# Designing a minibinder for a bacterial ASCH domain protein

The site on this bacterial ASCH domain-containing protein mixes positively charged side chains and hydroxyl groups with prolines and other nonpolar residues. The chemical problem for a 69-residue minibinder is to cover the greasy surface while giving partners to the polar groups it buries. All structures and outcomes here are model predictions, and experiments might show otherwise.

Target: MPELQPLTTSRKPVNPDAPTLWHRRLARLVARKWGVQMEANRNLSEGLLDGRRVAIRCAKSKTPPITVSGPVLERVHVVWGVFLTQTDSAEIYAMSAKDFKRIASFYSPRTGHPLYSARLSRFSRRAELIGTLSEDDILSIEIP

Starting binder: MKLSKEEKEFLKKSKKIFAYVFDDGDLIELFEEAMKGYEKDGDPAVLDLIFILFKIHADDVAEYLKENN

Predicted structure:
């Protein structure tokens, strides 16, 4: 497992009840429903499913892309993109990390970590739709 | 190096938005290190990360700002 680096030395890992981290709660819900064994480190939205490492990334709507850093893509086998629909449901798409790297827009900040970003329209052209979340599922993460 | 109050507030707000938008501990750590470089030596690398945030995640930034003033 990769070594965890905390955000700051004085800050605790993500509080699951914190409203500013809604998309992390959504990733955990997806993990529970599809049986992904998530990393104990709550700063990571990745885990294991059937011996394969999965990164889970949630867009807050259909418009914003999902973004995965180079280090994450080097260690995961599959990227799951979770996208909200117009009816407050969500769709979960899966794509191999190799294919995601190939189709994503590439950004290389001066800090040296490449970023790979893909919107639903580009992501879904190659990704498998593996499931959906109902509006009731989505509402369940708004109340701790 | 000494930052103005406005610069310090800008960086703190930018970090909150960055952490809201990204669910990627490696990226959040990278932002923290870049922020330290800016505070210490005026290293502009953190501004590159802020630019990328606004460029590719503008809708997420707008959503954050609606919910937090």
């Amino acid at each position: 497992m990769p070594e965890l680096q905390p955000l700051t030395t004085s800050r605790k890992p993500v509080n699951p009840d914190a409203p500013t981290l809604w998309h992390r709660r959504l990733a955990r819900l997806v993990a529970r429903k599809w049986g992904v064994q998530m990393e104990a480190n709550r700063n990571l939205s990745e885990g294991l499913l059937d011996g394969r490492r999965v990164a889970i990334r949630c867009a807050k709507s259909k418009t914003p892309p999902i973004t995965v850093s180079g280090p994450v893509l080097e260690r995961v086998h599959v990227v799951w993109g979770v996208f909200l629909t117009q009816t407050d449901s969500a769709e979960i798409y899966a794509m191999s990390a190799k294919d995601f790297k190939r189709i994503a827009s590439f950004y290389s900040p001066r800090t040296g970590h490449p970023l790979y970003s893909a919107r639903l329209s580009r992501f879904s052209r190659r990704a498998e739709l593996i499931g959906t979340l109902s509006e009731d599922d989505i509402l369940s993460i708004e109340i701790p | 190096m000494k930052l103005s109050k406005e610069e310090k507030e800008f960086l703190k707000k930018s970090k909150k938005i960055f952490a809201y938008v990204f669910d990627d501990g490696d990226l959040i750590e990278l932002f923290e290190e870049a922020m330290k470089g800016y505070e210490k030596d005026g290293d502009p690398a953190v501004l590159d990360l802020i630019f990328i945030l606004f460029k590719i995640h503008a809708d997420d930034v707008a959503e954050y700002l609606k919910e937090n003033n």

Each variant is made from, and compared with, the best design so far, called the reference.

## 1. Tyr20Gln and Asp26Glu

Binder Tyr20 rests on target Lys60, its backbone hydrogen-bonded to target His23, while Asp26 forms a salt bridge with target Arg75. Are Tyr20Gln and Asp26Glu deleterious to binding?

No, they are predicted to be neutral, and the reference stays. Gln20 keeps the backbone bond but lies against target Pro19. The longer Glu26 keeps the bridge and reaches target Pro71 and Val72. The binder shifts, and gains and losses may cancel.

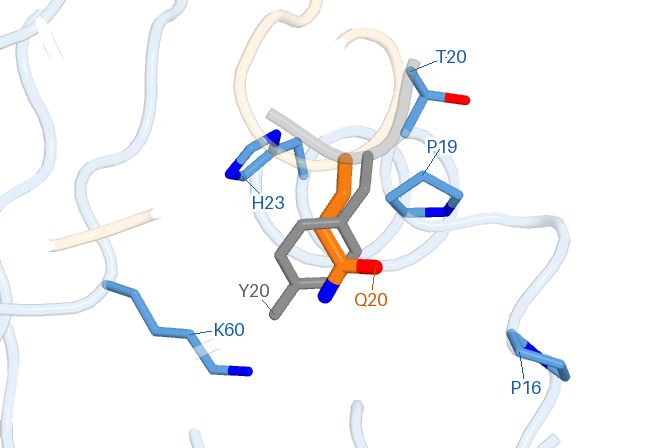
Tyr20Gln near target Pro19, His23 and Lys60, with the old side chain gray, the new one orange and target residues blue. Each close-up shows one of several predicted models, with close polar atoms joined by dashes; the text follows the consensus of the predictions, so the two can differ.

## 2. Pro44Gly and Ile56Gln

Binder Pro44, in a loop, touches target Arg110, and Ile56 in helix 3 lies against target Tyr107. Would Pro44Gly with Ile56Gln make the binder better?

Probably not; it looks worse, and the model cannot place it reliably. A polar amide may be a poor partner for the tyrosine ring, though glycine could also loosen the loop.

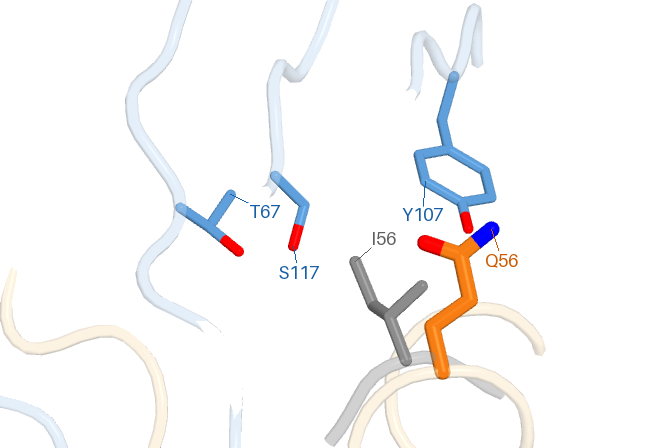
Ile56Gln, laid onto the earlier design's pose, near target Thr67, Tyr107 and Ser117.

## 3. Asp26Asn and Pro44Gly

Binder Asp26 in helix 2 pairs with target Arg75, and Pro44 meets target Arg110. Would Asp26Asn and Pro44Gly hurt how the binder sticks?

No, likely no real effect, so the reference stands. Asn26 hydrogen-bonds to Arg75 and touches target Pro71, while the Gly44 backbone bonds to Arg110. The charge at 26 seems dispensable, and tolerance of glycine here points suspicion at Gln56 in variant 2.

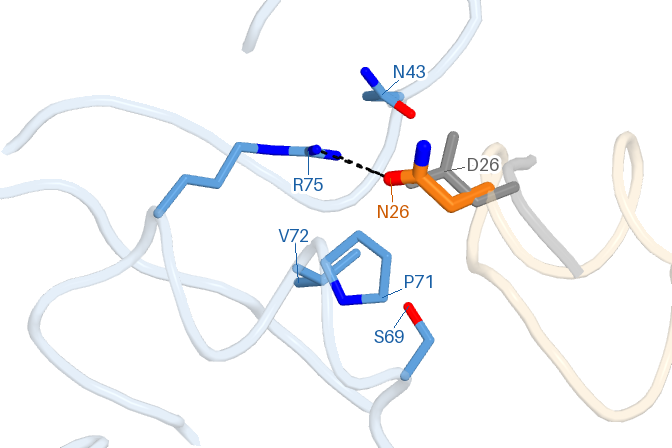
Asp26Asn beside target Pro71, Val72 and Arg75.

## 4. Glu29Asp and Ile56Phe

Binder Glu29 in helix 2 has no lasting target contact, whereas Ile56 leans on target Tyr107. Do Glu29Asp and Ile56Phe make the binder stick better?

No, predicted binding is worse, with no dependable pose. Phenylalanine may be too bulky beside Tyr107, but aspartate also favors helices less than glutamate does.

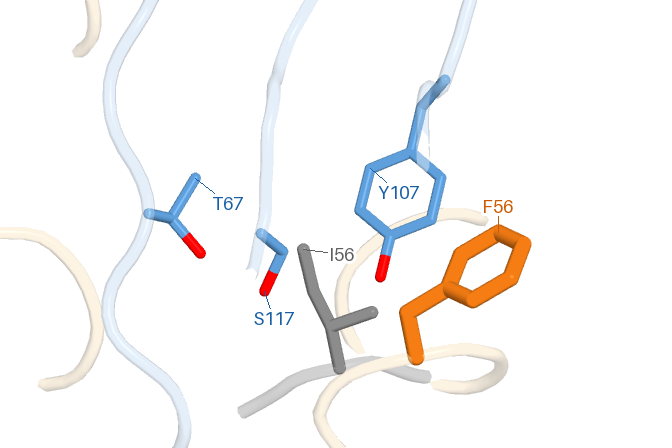
Ile56Phe near target Thr67, Tyr107 and Ser117.

## 5. Leu30Ile

Binder Leu30 in helix 2 sits against target Thr111 and His113. Does Leu30Ile leave binding better or worse?

Better, by prediction, and this variant becomes the reference. Ile30 keeps the same partners, and binder Ala45 now reaches Thr111 too. Moving the branch closer to the backbone may let the binder fit more snugly around this target loop.

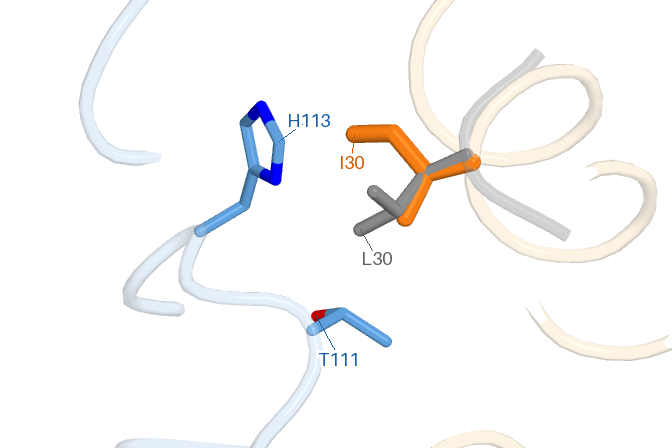
Leu30Ile beside target Thr111 and His113.

## 6. Phe22Leu and Asp26Val

Binder Phe22, in the loop after helix 1, covers target Thr67, and Asp26 bridges to target Arg75. What would you anticipate from Phe22Leu with Asp26Val?

A predicted improvement, and both are carried forward. The binder shifts, leaving Leu22 only grazing target Thr20, while Val26 settles onto target Pro71 and Val72. Binder Asp24 adds contacts with target Arg57 and Ser69. Covering nonpolar surface may be worth more than an exposed salt bridge, though this pair cannot apportion the credit.

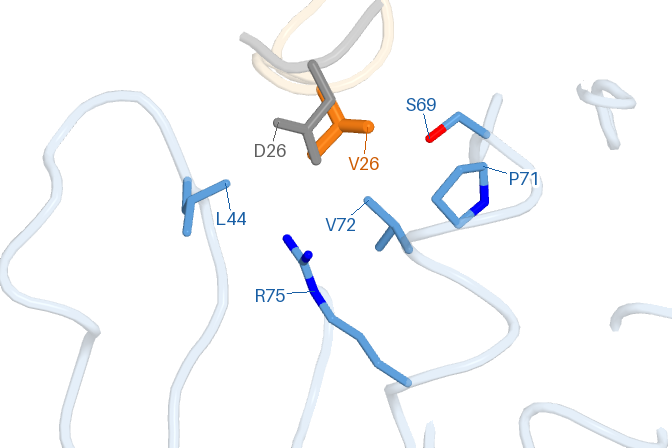
Asp26Val near target Pro71, Val72 and Arg75.

## 7. Ala34Thr and Leu49Ile

Binder Ala34 in helix 2 brushes target Thr111, while Leu49 in helix 3 spans target Pro109 and Thr111. Are Ala34Thr and Leu49Ile deleterious?

Yes, strongly so in the model. Thr34 presses on Thr111, but Ile49 loses Pro109. Binder Ala45 also leaves Thr111, and Asp48 loses its salt bridge to target Arg110. Either β-branched newcomer might push helix 3 off this loop.

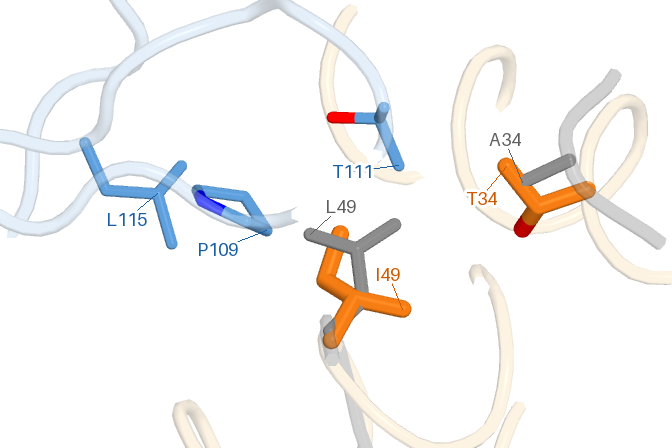
Leu49Ile and Ala34Thr near target Pro109, Thr111 and Leu115.

## 8. Asn69Gln

Asn69, the binder's last residue, has no steady hold on the target. Would Asn69Gln make the binder better?

Probably not; predicted binding looks unchanged, and the mutation is dropped. Gln69 also stays clear, as expected for a conservative swap outside the interface.

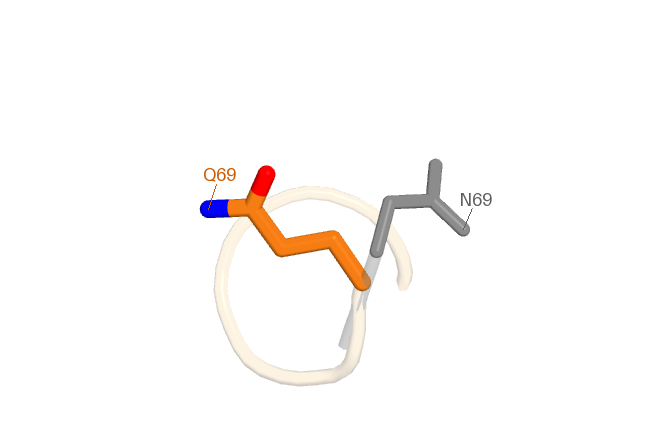
Asn69Gln, with no target residue close enough to draw.

## 9. Ala19Tyr and Ile30Ser

Binder Ala19 in helix 1 skims target Thr20, and Ile30 nestles against target Thr111 and His113. Would Ala19Tyr and Ile30Ser hurt?

Yes, they are predicted to hurt badly, and no convincing complex forms. Serine probably gives up the nonpolar packing that leucine and isoleucine supply, although the large tyrosine could also crowd the interface.

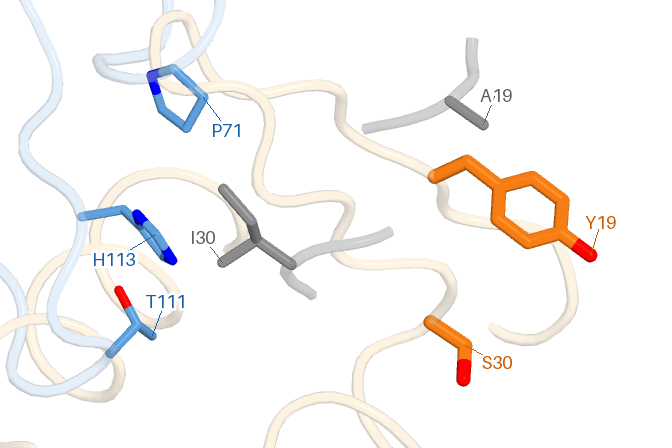
Ala19Tyr and Ile30Ser, laid onto the earlier design's pose, with target Pro71, Thr111 and His113.

## 10. Val26Asp

Binder Val26 covers target Pro71 and Val72. Does Val26Asp make the binder stick better?

No, it makes predicted binding worse. Asp26 regains the bridge to target Arg75 but gives up the nonpolar patch. This single reversal shows that valine contributes to the reference, probably through that packing. Glutamate and asparagine also reached the patch without a net gain in their paired variants, so its nonpolar character likely matters too.

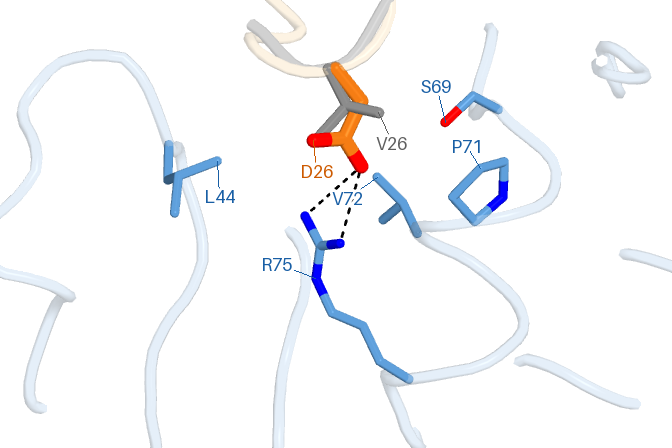
Val26Asp near target Pro71, Val72 and Arg75.

## 11. Asp23Pro and Val26Asp

Binder Asp23 touches target His23, forms a salt bridge with Arg24, and hydrogen-bonds to Ser45 and, through its backbone, Arg57. Binder Val26 rests on target Pro71 and Val72. Do Asp23Pro and Val26Asp leave binding better or worse?

Worse, the model predicts. Of the old partners, Pro23 keeps only His23. The pose shifts, and Asp26 engages target Arg57 and Ser69 as binder Asp24 loses its bonds to Ser69. Since Val26Asp alone is harmful, proline's share is unclear.

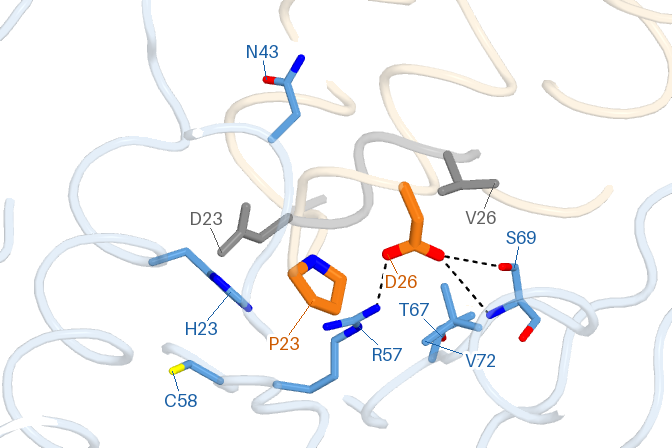
Asp23Pro and Val26Asp near target His23, Arg57, Ser69 and Val72.

## 12. Gly37Lys and Asp59Met

Binder Gly37 in helix 2 makes no regular target contact, and Asp59 in helix 3 only grazes target Thr63. What would you expect from Gly37Lys with Asp59Met?

An improvement in predicted binding, making this the new reference. Met59 lies against Thr63, and binder Tyr20 gains hydrogen bonds to target Trp22 and Lys60, although some contacts with target Pro109 and Arg110 lapse. Lys37 stays off the target but may steady its helix. Either mutation could be responsible.

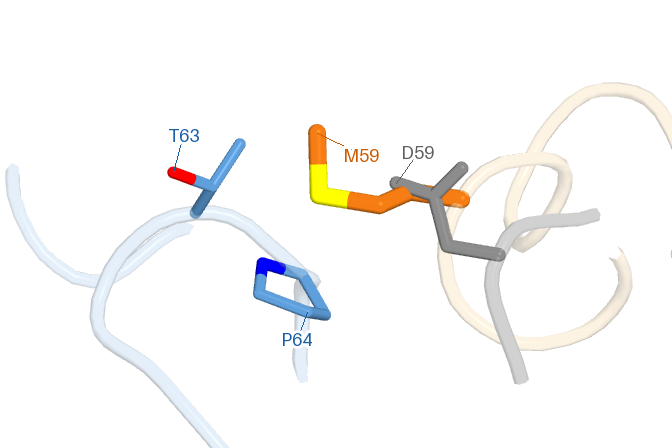
Asp59Met beside target Thr63 and Pro64.

## 13. Pro44Glu and Ala62Glu

Neither binder Pro44 nor Ala62 in helix 3 now touches the target consistently. Are Pro44Glu and Ala62Glu deleterious?

No, the prediction is neutral, and neither is kept. Glu44 bonds to target Arg110 through its backbone, as glycine did, and Glu62 finds no partner. Negative charge without a salt bridge apparently adds little.

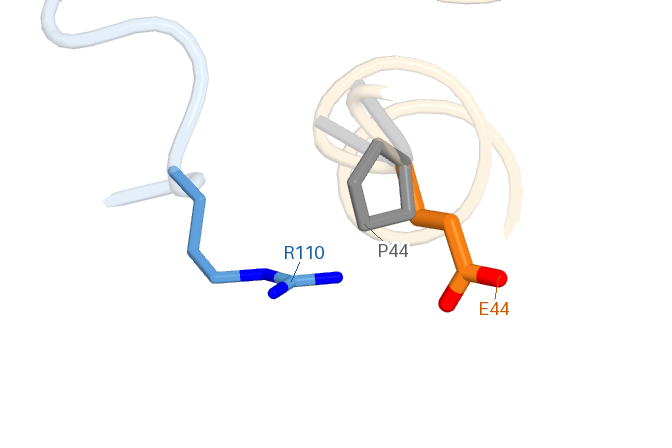
Pro44Glu beside target Arg110.

## 14. Asp24Glu and His57Leu

Binder loop residue Asp24 forms a salt bridge with target Arg57 and hydrogen-bonds to both the backbone and side chain of Ser69. Binder His57 in helix 3 rests on target Pro65 and bonds to Thr67. Would Asp24Glu with His57Leu make the binder better?

Probably not; it looks far worse, with no trustworthy pose. Glutamate may overshoot aspartate's partners, and leucine's side chain cannot hydrogen-bond. Either could explain the decline.

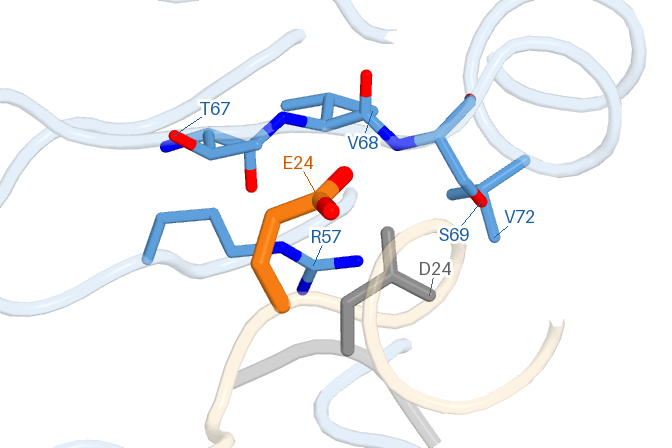
Asp24Glu, laid onto the earlier design's pose, near target Arg57, Thr67 and Ser69.

## 15. His57Phe

Binder His57 combines ring packing against target Pro65 with a hydrogen bond to Thr67. Would His57Phe hurt?

Yes, it is predicted to hurt a great deal. Phe57 loses the bond and scarcely reaches Pro65. Binder Tyr20 lets go of target Trp22, and Met59 leaves target Thr63. A ring alone is apparently insufficient: histidine's polar nitrogen probably matters, which also fits the leucine result.

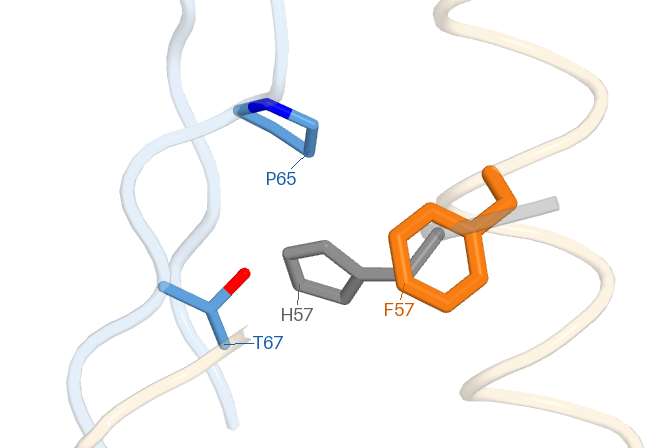
His57Phe beside target Pro65 and Thr67.

## 16. Ala45Met and Ile52Leu

In binder helix 3, Ala45 sits against target Arg110 and Thr111, and Ile52 against target Tyr107 and Pro109. Do Ala45Met and Ile52Leu make the binder stick better?

No, predicted binding is much worse, and the docking becomes uncertain. Methionine may not fit where alanine does, or leucine may have the wrong shape for Tyr107 and Pro109.

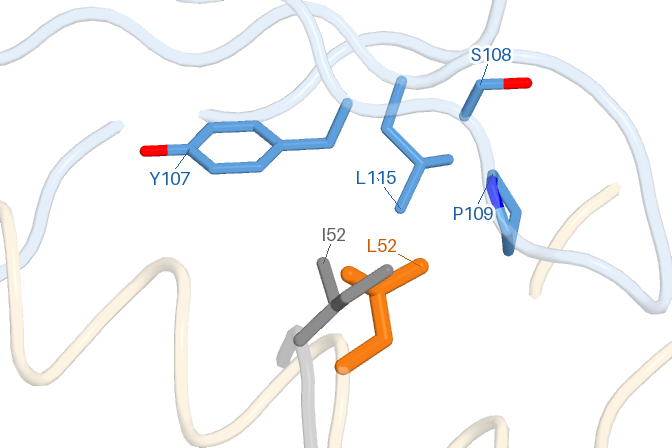
Ile52Leu near target Tyr107, Pro109 and Leu115.

## What the target wants

The best design is variant 12, carrying Phe22Leu, Asp26Val, Leu30Ile, Gly37Lys and Asp59Met. Its interface is confidently modelled, and its predicted binding is far better than the starting binder's.

Final binder: MKLSKEEKEFLKKSKKIFAYVLDDGVLIEIFEEAMKKYEKDGDPAVLDLIFILFKIHAMDVAEYLKENN

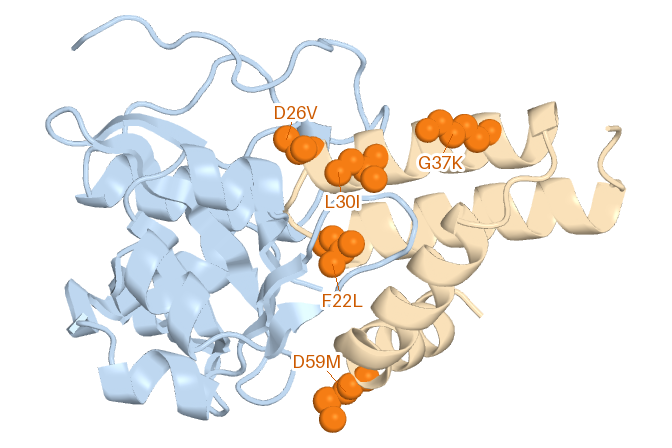
The final complex, with the target pale blue, the binder pale orange and side chains that differ from the start as orange spheres.

The predictions favor a few well-placed polar groups amid closely fitted nonpolar ones. Binder Asp23 and Asp24 engage target Ser45, Arg57 and Ser69, while Tyr20 holds target Trp22, His23 and Lys60. Binder position 57 favors histidine, which can hydrogen-bond to target Thr67.

In helix 2, the model prefers valine at 26 against target Pro71 and Val72, and isoleucine at 30 against Thr111 and His113. Along helix 3, it favors keeping the small Ala45 and the aliphatic Leu49, Ile52 and Ile56 against the target stretch from Tyr107 to Thr111, with Met59 on Thr63, though this evidence comes from paired mutations. Binder positions 44, 62 and 69 appear tolerant.

The clearest things to avoid, by prediction, are aspartate at 26 and phenylalanine at 57. Lengthening Asp24, making position 30 small and polar, and reshaping the packed face of helix 3 also look risky.